# Shaping a minibinder against a bacterial nucleotidyl transferase

The target was a bacterial polymerase nucleotidyl transferase domain-containing protein.

Target sequence: MPVRSLGSSVLRWPSREEVEEALKAWLSRHPIPGLLAAGYFGSYARGEAGVGSDLDLLLLVAHSPLPPWKRPLGLSLEELPVPAEALVYTLEEWKGLPQRSPRLARVLREETRWLLPPP

Starting binder sequence: QPPRPLRDIRMPYREYVIIILFMDDGTFRLRVERNGRMELQFLGDPATPEIVAEGVRDVKAFLDQ

Co-folded model of the target and the binder:
């Protein structure tokens, strides 16, 4: 599908390299309790990011008392240089993902570029 | 290390707020918010009045698509 284009000689959308640098700084400023792994997937990971692309984070934690959809709400994602979304799994949920959602598990395993690799 | 914002200018445009962020390394960002949430942020360099003004026109044109 066509993406809206930015007709500008003075503006650009953040590159993968800029987003990675910002993500490293963000992780350092915002220690996440129990964090075991951190990376990103989606258009930035595939080298297909363009104007309006979100950053799709993947975070693995040891434990969480929260349901999965609530876990990103405390993460200060608005400090990242593009709009960001996060998938936050416990390590147990991550290990079980291929059985529950085999296509998603394959996509995440193949696409994710890890800044902090899984144990 | 990422640059930090020094100051900003906010201007409403349609259902958005366009925010010009002037960064401590002489660059700028054009952030677009809707309903209090960031939907877009473009990078611009350098933060001269002429370049910033051209950037604002380009963001408005993008939003009009």
């Amino acid at each position: 599908m066509p993406v809206r284009s930015l007709g500008s000689s003075v503006l650009r959308w953040p590159s993968r390299e800029e987003v990675e640098e910002a993500l490293k700084a963000w992780l350092s400023r915002h220690p996440i309790p129990g964090l075991l792994a951190a990376g990103y997937f989606g258009s930035y990971a595939r080298g297909e990011a363009g104007v309006g692309s979100d950053l799709d984070l993947l975070l693995l934690v040891a434990h969480s008392p929260l349901p999965p959809w609530k876990r990103p709400l405390g993460l200060s994602l608005e400090e990242l240089p593009v709009p960001a979304e996060a998938l936050v799994y416990t390590l147990e949920e991550w290990k079980g993902l291929p059985q529950r959602s085999p296509r998603l598990a394959r996509v995440l395993r193949e696409e994710t570029r890890w800044l902090l690799p899984p144990p | 290390q990422p640059p930090r914002p020094l100051r900003d200018i906010r201007m409403p445009y349609r259902e958005y707020v366009i925010i010009i962020l002037f960064m401590d390394d002489g660059t700028f960002r054009l952030r677009v918010e809707r309903n209090g949430r960031m939907e877009l942020q473009f990078l611009g360099d350098p933060a001269t009045p002429e370049i910033v003004a051209e950037g604002v026109r380009d963001v408005k044109a993008f939003l009009d698509q």

All structures and effects described here came from computation, and none was measured in the laboratory.

## The binder's helix, termini and fourth strand

The first mutant changed E to Y at position 54 and Q to T at position 65 of the binder, and it ranked lower than the starting design. In the binder's helix, E54 had hydrogen bonded to target S9 and rested against V10, but tyrosine kept only the V10 contact. At the C terminus, Q65 had reached target R4 and the backbone of S5, whereas the shorter threonine found no lasting partner. Either loss could have mattered, and the start remained the working design.

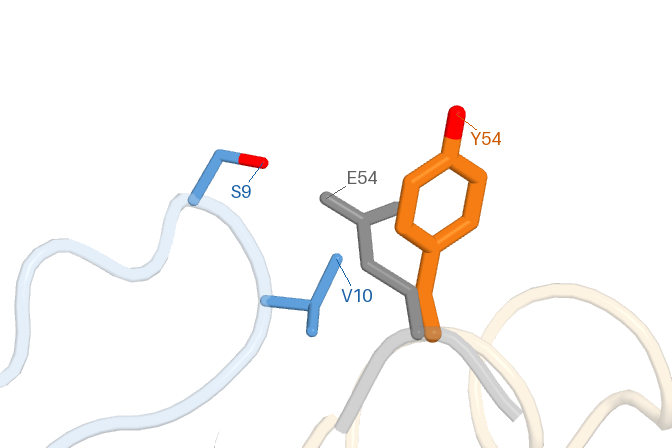
E to Y at position 54 near target S9 and V10, with the old side chain gray, the new one orange and target residues blue. The close-ups each come from a single predicted structure, whose polar contacts are dashed; the text counts only contacts that most of the models share.

With P to N at position 2 and L to V at position 40, predicted affinity fell. In the binder's N-terminal loop, asparagine kept target A25 and added A22. On the fourth strand, valine kept target W13 and added M1, while binder Y16 gained a hydrogen bond to target R4. These added contacts left the decline unexplained.

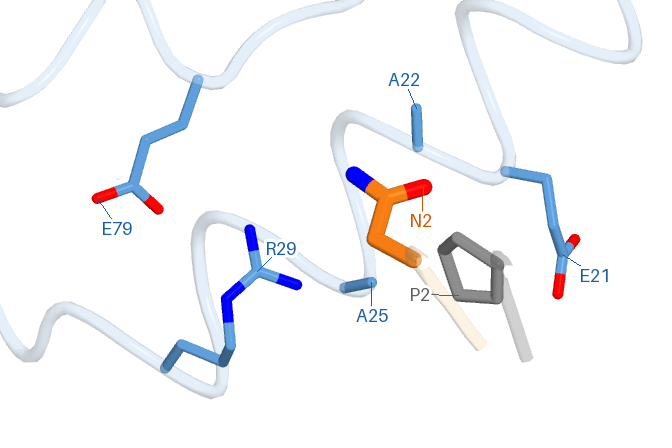
P to N at position 2, with target E21, A22, A25 and R29.

Next came Q to W at position 41, which underperformed badly in silico. This fourth-strand glutamine had hydrogen bonded to the backbone of target P81. With tryptophan, the binder could not be placed reliably, suggesting that a bulky ring was a poor substitute for a slim amide.

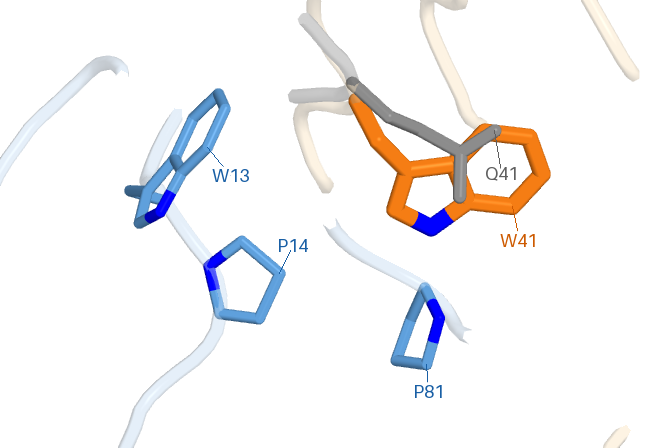
Q to W at position 41, beside target W13, P14 and P81.

Changing G to L at position 55 sent predicted affinity sharply down. The helical glycine had only grazed target V10 and L11, and the mutant had no dependable bound structure. Glycine's lack of a side chain may have been what let the helix approach that loop.

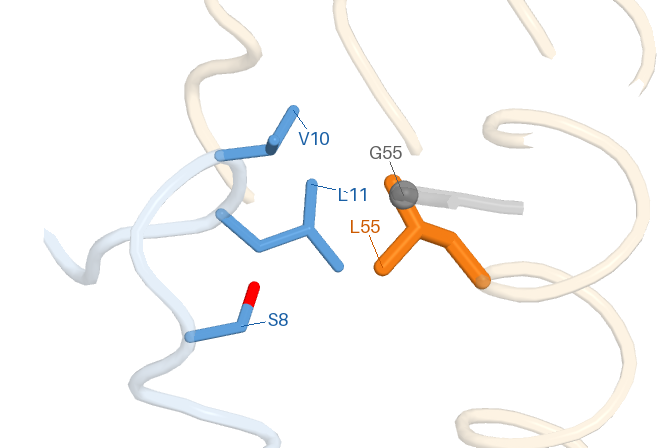
G to L at position 55, with target S8, V10 and L11.

The mutation D to E at position 45 left the ranking essentially unchanged. Both acids, in a binder loop, only brushed target V10, so the extra length apparently offered little. The working design kept aspartate.

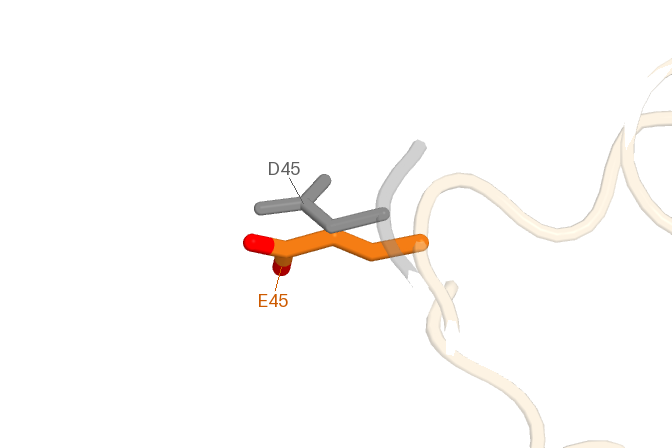
D to E at position 45, with no target residue near enough to be drawn.

A mutant pairing G to S at position 44 with D to F at position 58 ranked far lower. Binder G44, on the fourth strand, had lightly touched target V10 and L11, while D58, in the helix, had leaned on target S8 and hydrogen bonded to it. No convincing complex emerged afterward. Crowding at the glycine and loss of the polar bond were both plausible causes.

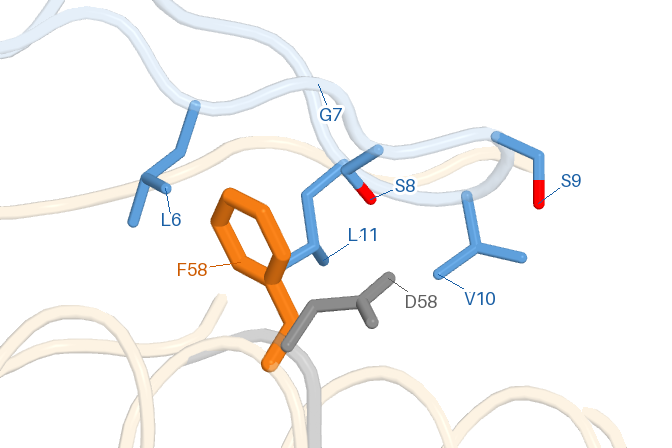
D to F at position 58, beside the target loop from L6 to L11.

## The sheet facing target L11, R12 and P81

The next mutant carried R to K at position 37 and L to F at position 43, and it outperformed the working design in silico by a wide margin. Both sites lay on the fourth strand, though neither residue at 37 engaged the target steadily. Binder L43 had made a backbone-to-backbone hydrogen bond with target R12 and nestled against R12 and P14. Phenylalanine preserved all this and extended to target E18 and P81, while binder P2 picked up target E21.

A broad, flat ring spanning more surface was the likelier explanation, although neither mutation was tested alone. Both entered the working design.

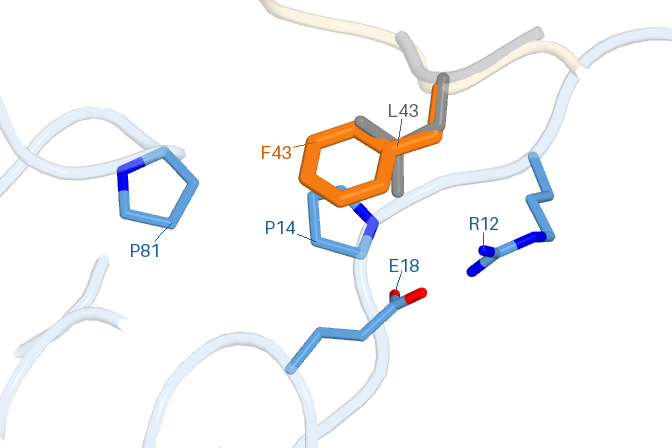
L to F at position 43, among target R12, P14, E18 and P81.

Predicted affinity fell with E to L at position 39. On the fourth strand, both side chains merely skimmed target W13 and P83, so the contacts offered no explanation. Perhaps the mutation exposed a greasy group without burying anything in return.

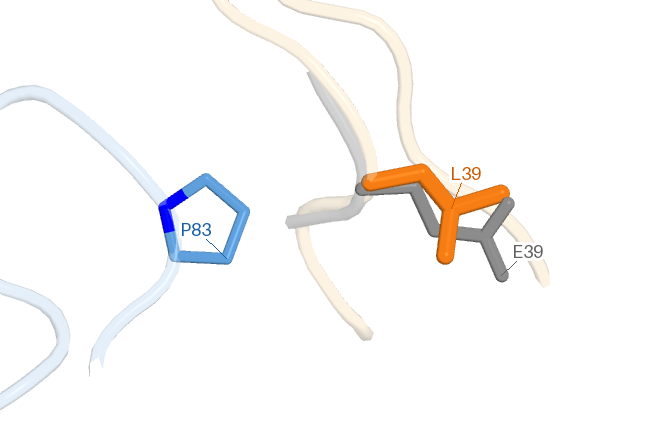
E to L at position 39, near target P83.

On the third strand, L to T at position 30 ranked higher and was carried forward. Leucine had pressed against target L11, which threonine hardly reached, and binder P2 lost a contact with target A22. Less contact did not explain a gain. One possibility was that threonine, whose branching near the backbone suits strands, helped the sheet hold its shape.

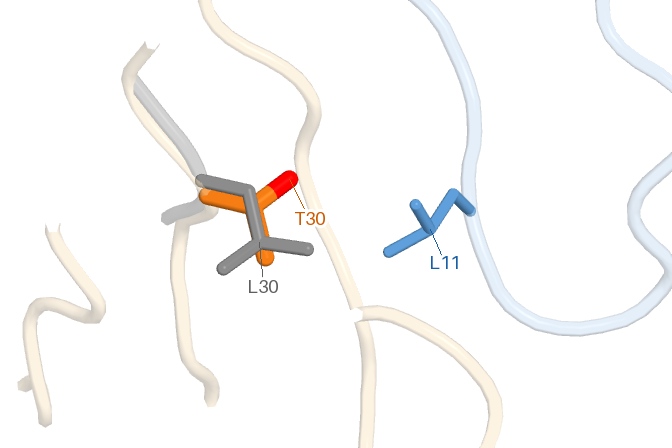
L to T at position 30, beside target L11.

The mutation F to W at position 43 brought a steep fall in predicted affinity. Tryptophan retained the backbone bond to target R12 and the same neighbors, R12, P14, E18 and P81. Elsewhere, binder R4 came close to target R29, another positive charge. That repulsion or an awkward fit of the larger ring might have contributed, but the local contacts revealed no cause.

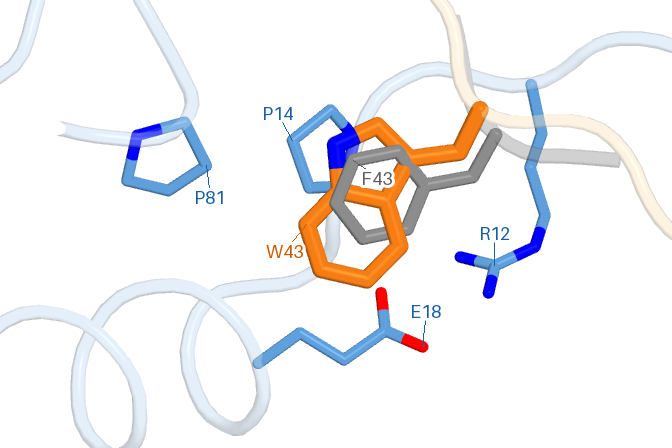
F to W at position 43, with target R12, P14, E18 and P81.

Combining F to K at position 43 with G to L at position 55 gave a mutant that ranked far lower. It gave up the ring lying across target P14 and P81, added bulk near target V10 and L11, and could not be docked with confidence. Leucine at 55 had produced the same result alone, so little could be learned about lysine.

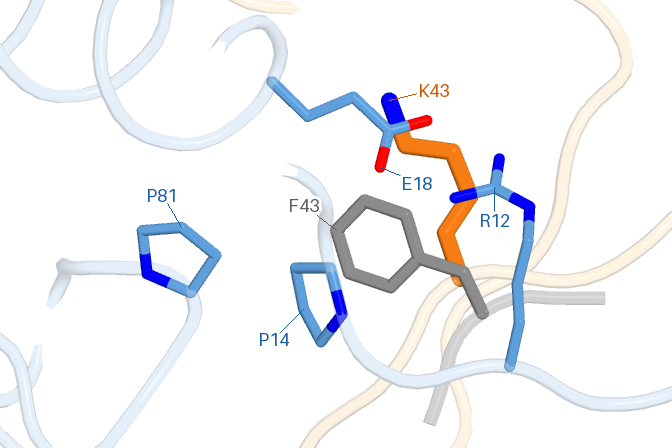
F to K at position 43, laid onto the earlier design's pose, with target R12, P14, E18 and P81.

Another pair, T to V at position 30 and F to R at position 43, strongly underperformed in silico. Valine restored packing against target L11. Arginine kept the backbone bond, touched target P14 and formed a salt bridge with E18, but it lost P81 and brought its positive charge near target R12. Binder Q1 and P2 also let go of target E21, and binder Q65 of target R4. Repulsion and lost packing may have outweighed the salt bridge, though valine's share remained unknown.

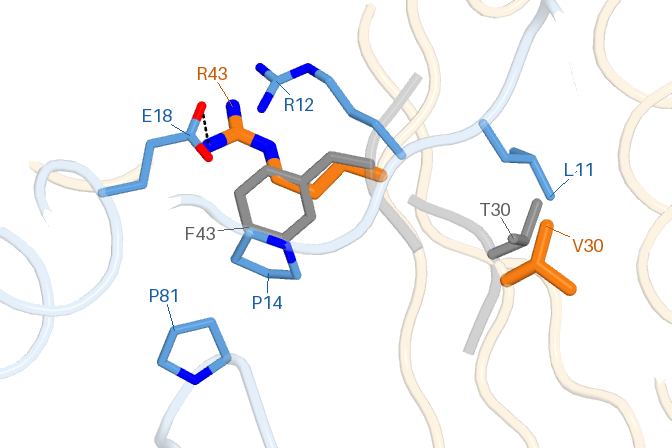
F to R at position 43 and T to V at position 30, with target L11, R12, P14, E18 and P81.

After G to E at position 44, predicted affinity fell a long way. Glycine had sat at the edge of target V10 and L11, and glutamate left the binding arrangement uncertain. Together with the earlier serine-containing mutant, this suggested little room for a side chain here.

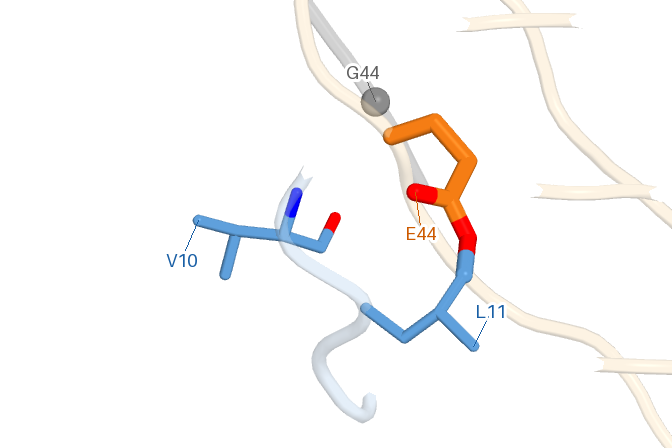
G to E at position 44, near target V10 and L11.

The mutant with F to V at position 42 and F to Y at position 43 ranked much lower than the working design. Binder F42 had nested among target L6, L11, W13 and V51, a hydrophobic cluster, while F43 covered the patch around target P14. The mutant yielded no trustworthy complex. Valine may have been too small to fill the cluster, but this pair alone could not separate the two mutations.

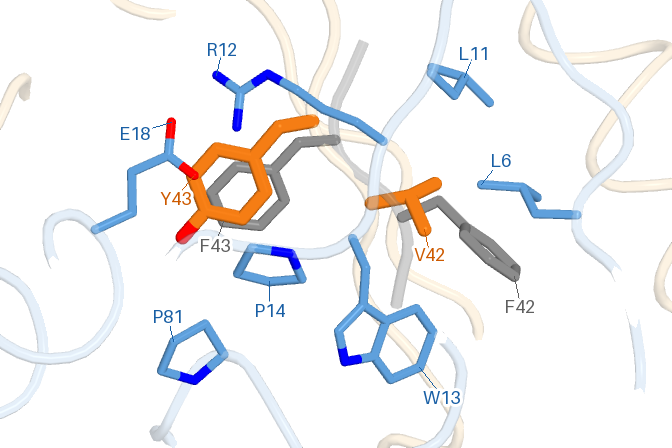
F to V at position 42 and F to Y at position 43, with target L6, L11, R12, W13 and P14.

With Q to N at position 41, predicted affinity rose, and asparagine joined the working design. It hydrogen bonded to the backbone of target P81 just as glutamine had, and binder P2 regained target A22. Being one carbon shorter, asparagine may have made that bond with less flexibility to give up. A preference for a compact amide also fitted the earlier result with tryptophan.

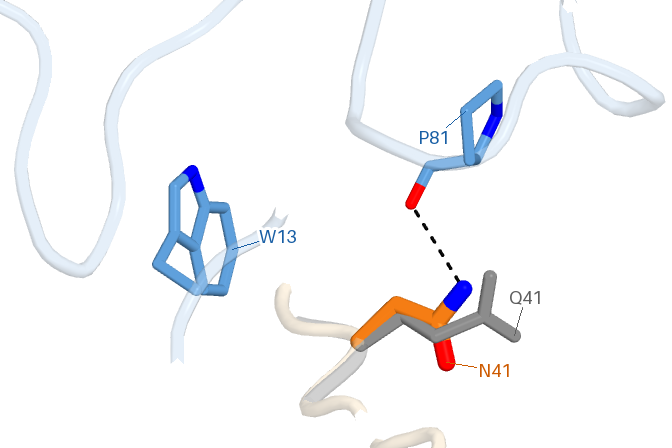
Q to N at position 41, beside target W13 and P81.

Back on the third strand, F to M at position 28 underperformed heavily in silico. The ring had lain against target L11, whereas methionine made only glancing contact, and binder Q1 lost its backbone hydrogen bond to target E21. New packing of binder T30 on target L11 and binder F42 on target R12 did not compensate. A rigid ring probably covered L11 better than a flexible chain could.

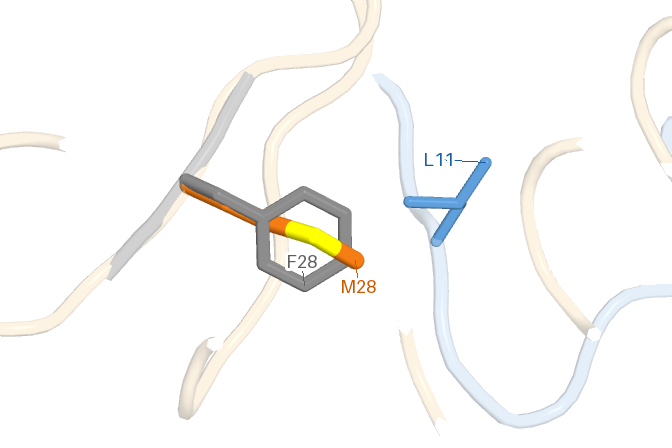
F to M at position 28, next to target L11.

Tried by itself, F to Y at position 43 ranked about level with the working design, which kept phenylalanine. Tyrosine made the same backbone bond to target R12 and lay against R12, P14, E18 and P81, so its hydroxyl seemed to be tolerated without adding anything. This pointed to valine at 42 as the probable problem in the earlier pair.

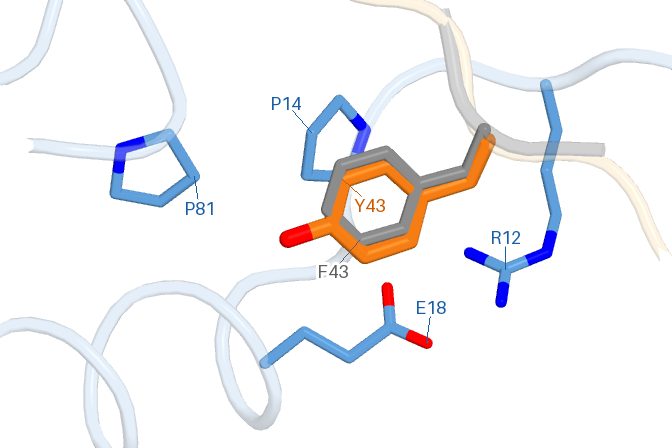
F to Y at position 43, among target R12, P14, E18 and P81.

When N to Q at position 41 accompanied F to Y at position 43, predicted affinity fell sharply. Glutamine still bonded to the backbone of target P81 and tyrosine kept the ring's contacts, while binder P2 lost target A22. Since tyrosine alone had been neutral, the result supported the shorter amide at 41. The contacts did not account for so large a drop, and the neighboring mutations may have interacted.

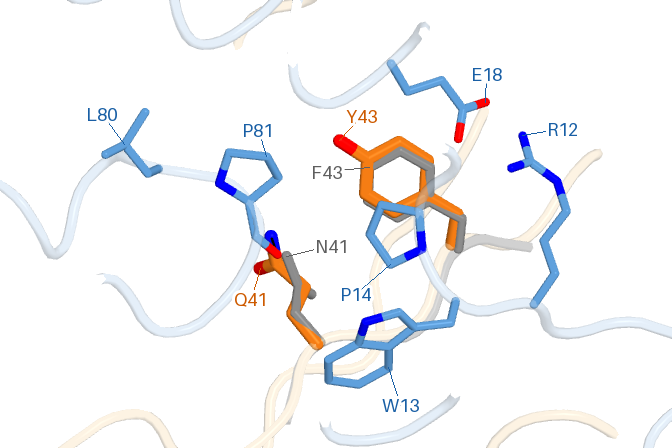
N to Q at position 41 and F to Y at position 43, with target R12, W13, P14, E18 and P81.

## The helix along target S8 to V10

In the binder's helix, D to P at position 58 ranked far lower. Proline touched target L6 and S8 but lacked aspartate's hydrogen bond to S8. Binder I51 and E54 both lost target V10, and E54 also lost its bond to target S9. Proline has no backbone amide hydrogen to donate within a helix, so it probably distorted this one. Gains elsewhere did not offset the losses: binder F28 met target V10, binder T30 met target L11, and binder D45 formed a salt bridge with target R12.

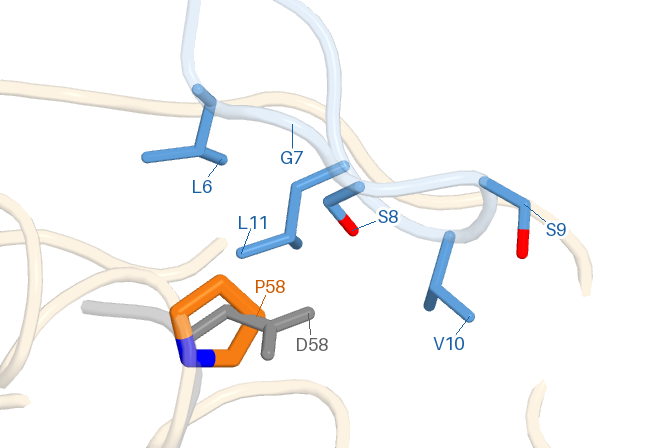
D to P at position 58, along the target loop from L6 to L11.

## The whole interface

The best design overall carried L to T at position 30, R to K at position 37, Q to N at position 41 and L to F at position 43. It ranked far higher than the start, and its interface was predicted with confidence.

Final binder sequence: QPPRPLRDIRMPYREYVIIILFMDDGTFRTRVERNGKMELNFFGDPATPEIVAEGVRDVKAFLDQ

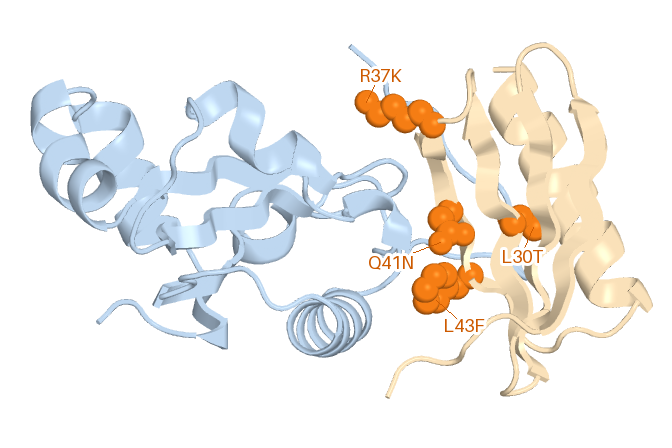
The final complex, with the target pale blue, the binder pale orange and side chains that differ from the start as orange spheres.

The predictions favored a binder whose fourth strand bonded to the backbone of target R12 and presented neighboring aromatic rings. Binder F42 occupied the cluster of target L6, L11, W13 and V51, while phenylalanine or tyrosine at 43 spanned target R12, P14, E18 and P81. A short amide suited position 41, facing the backbone of target P81. On the third strand, the preference was for phenylalanine at 28 against target L11, and for threonine over leucine at 30.

Along the helix, the favored designs kept polar E54 and D58 opposite target S9 and S8, with Q65 reaching the backbone of target S5, although the worth of each bond was never isolated. Binder M38, L40, I51 and F62 supplied further hydrophobic contact, but none was varied alone.

The predictions argued against replacing the glycines at 44 and 55 with larger residues, and against tryptophan at 41 or 43, leucine at 39 and proline at 58. Less certainly, because the evidence came from paired mutations, they also disfavored a small side chain at 42 and a positive charge at 43.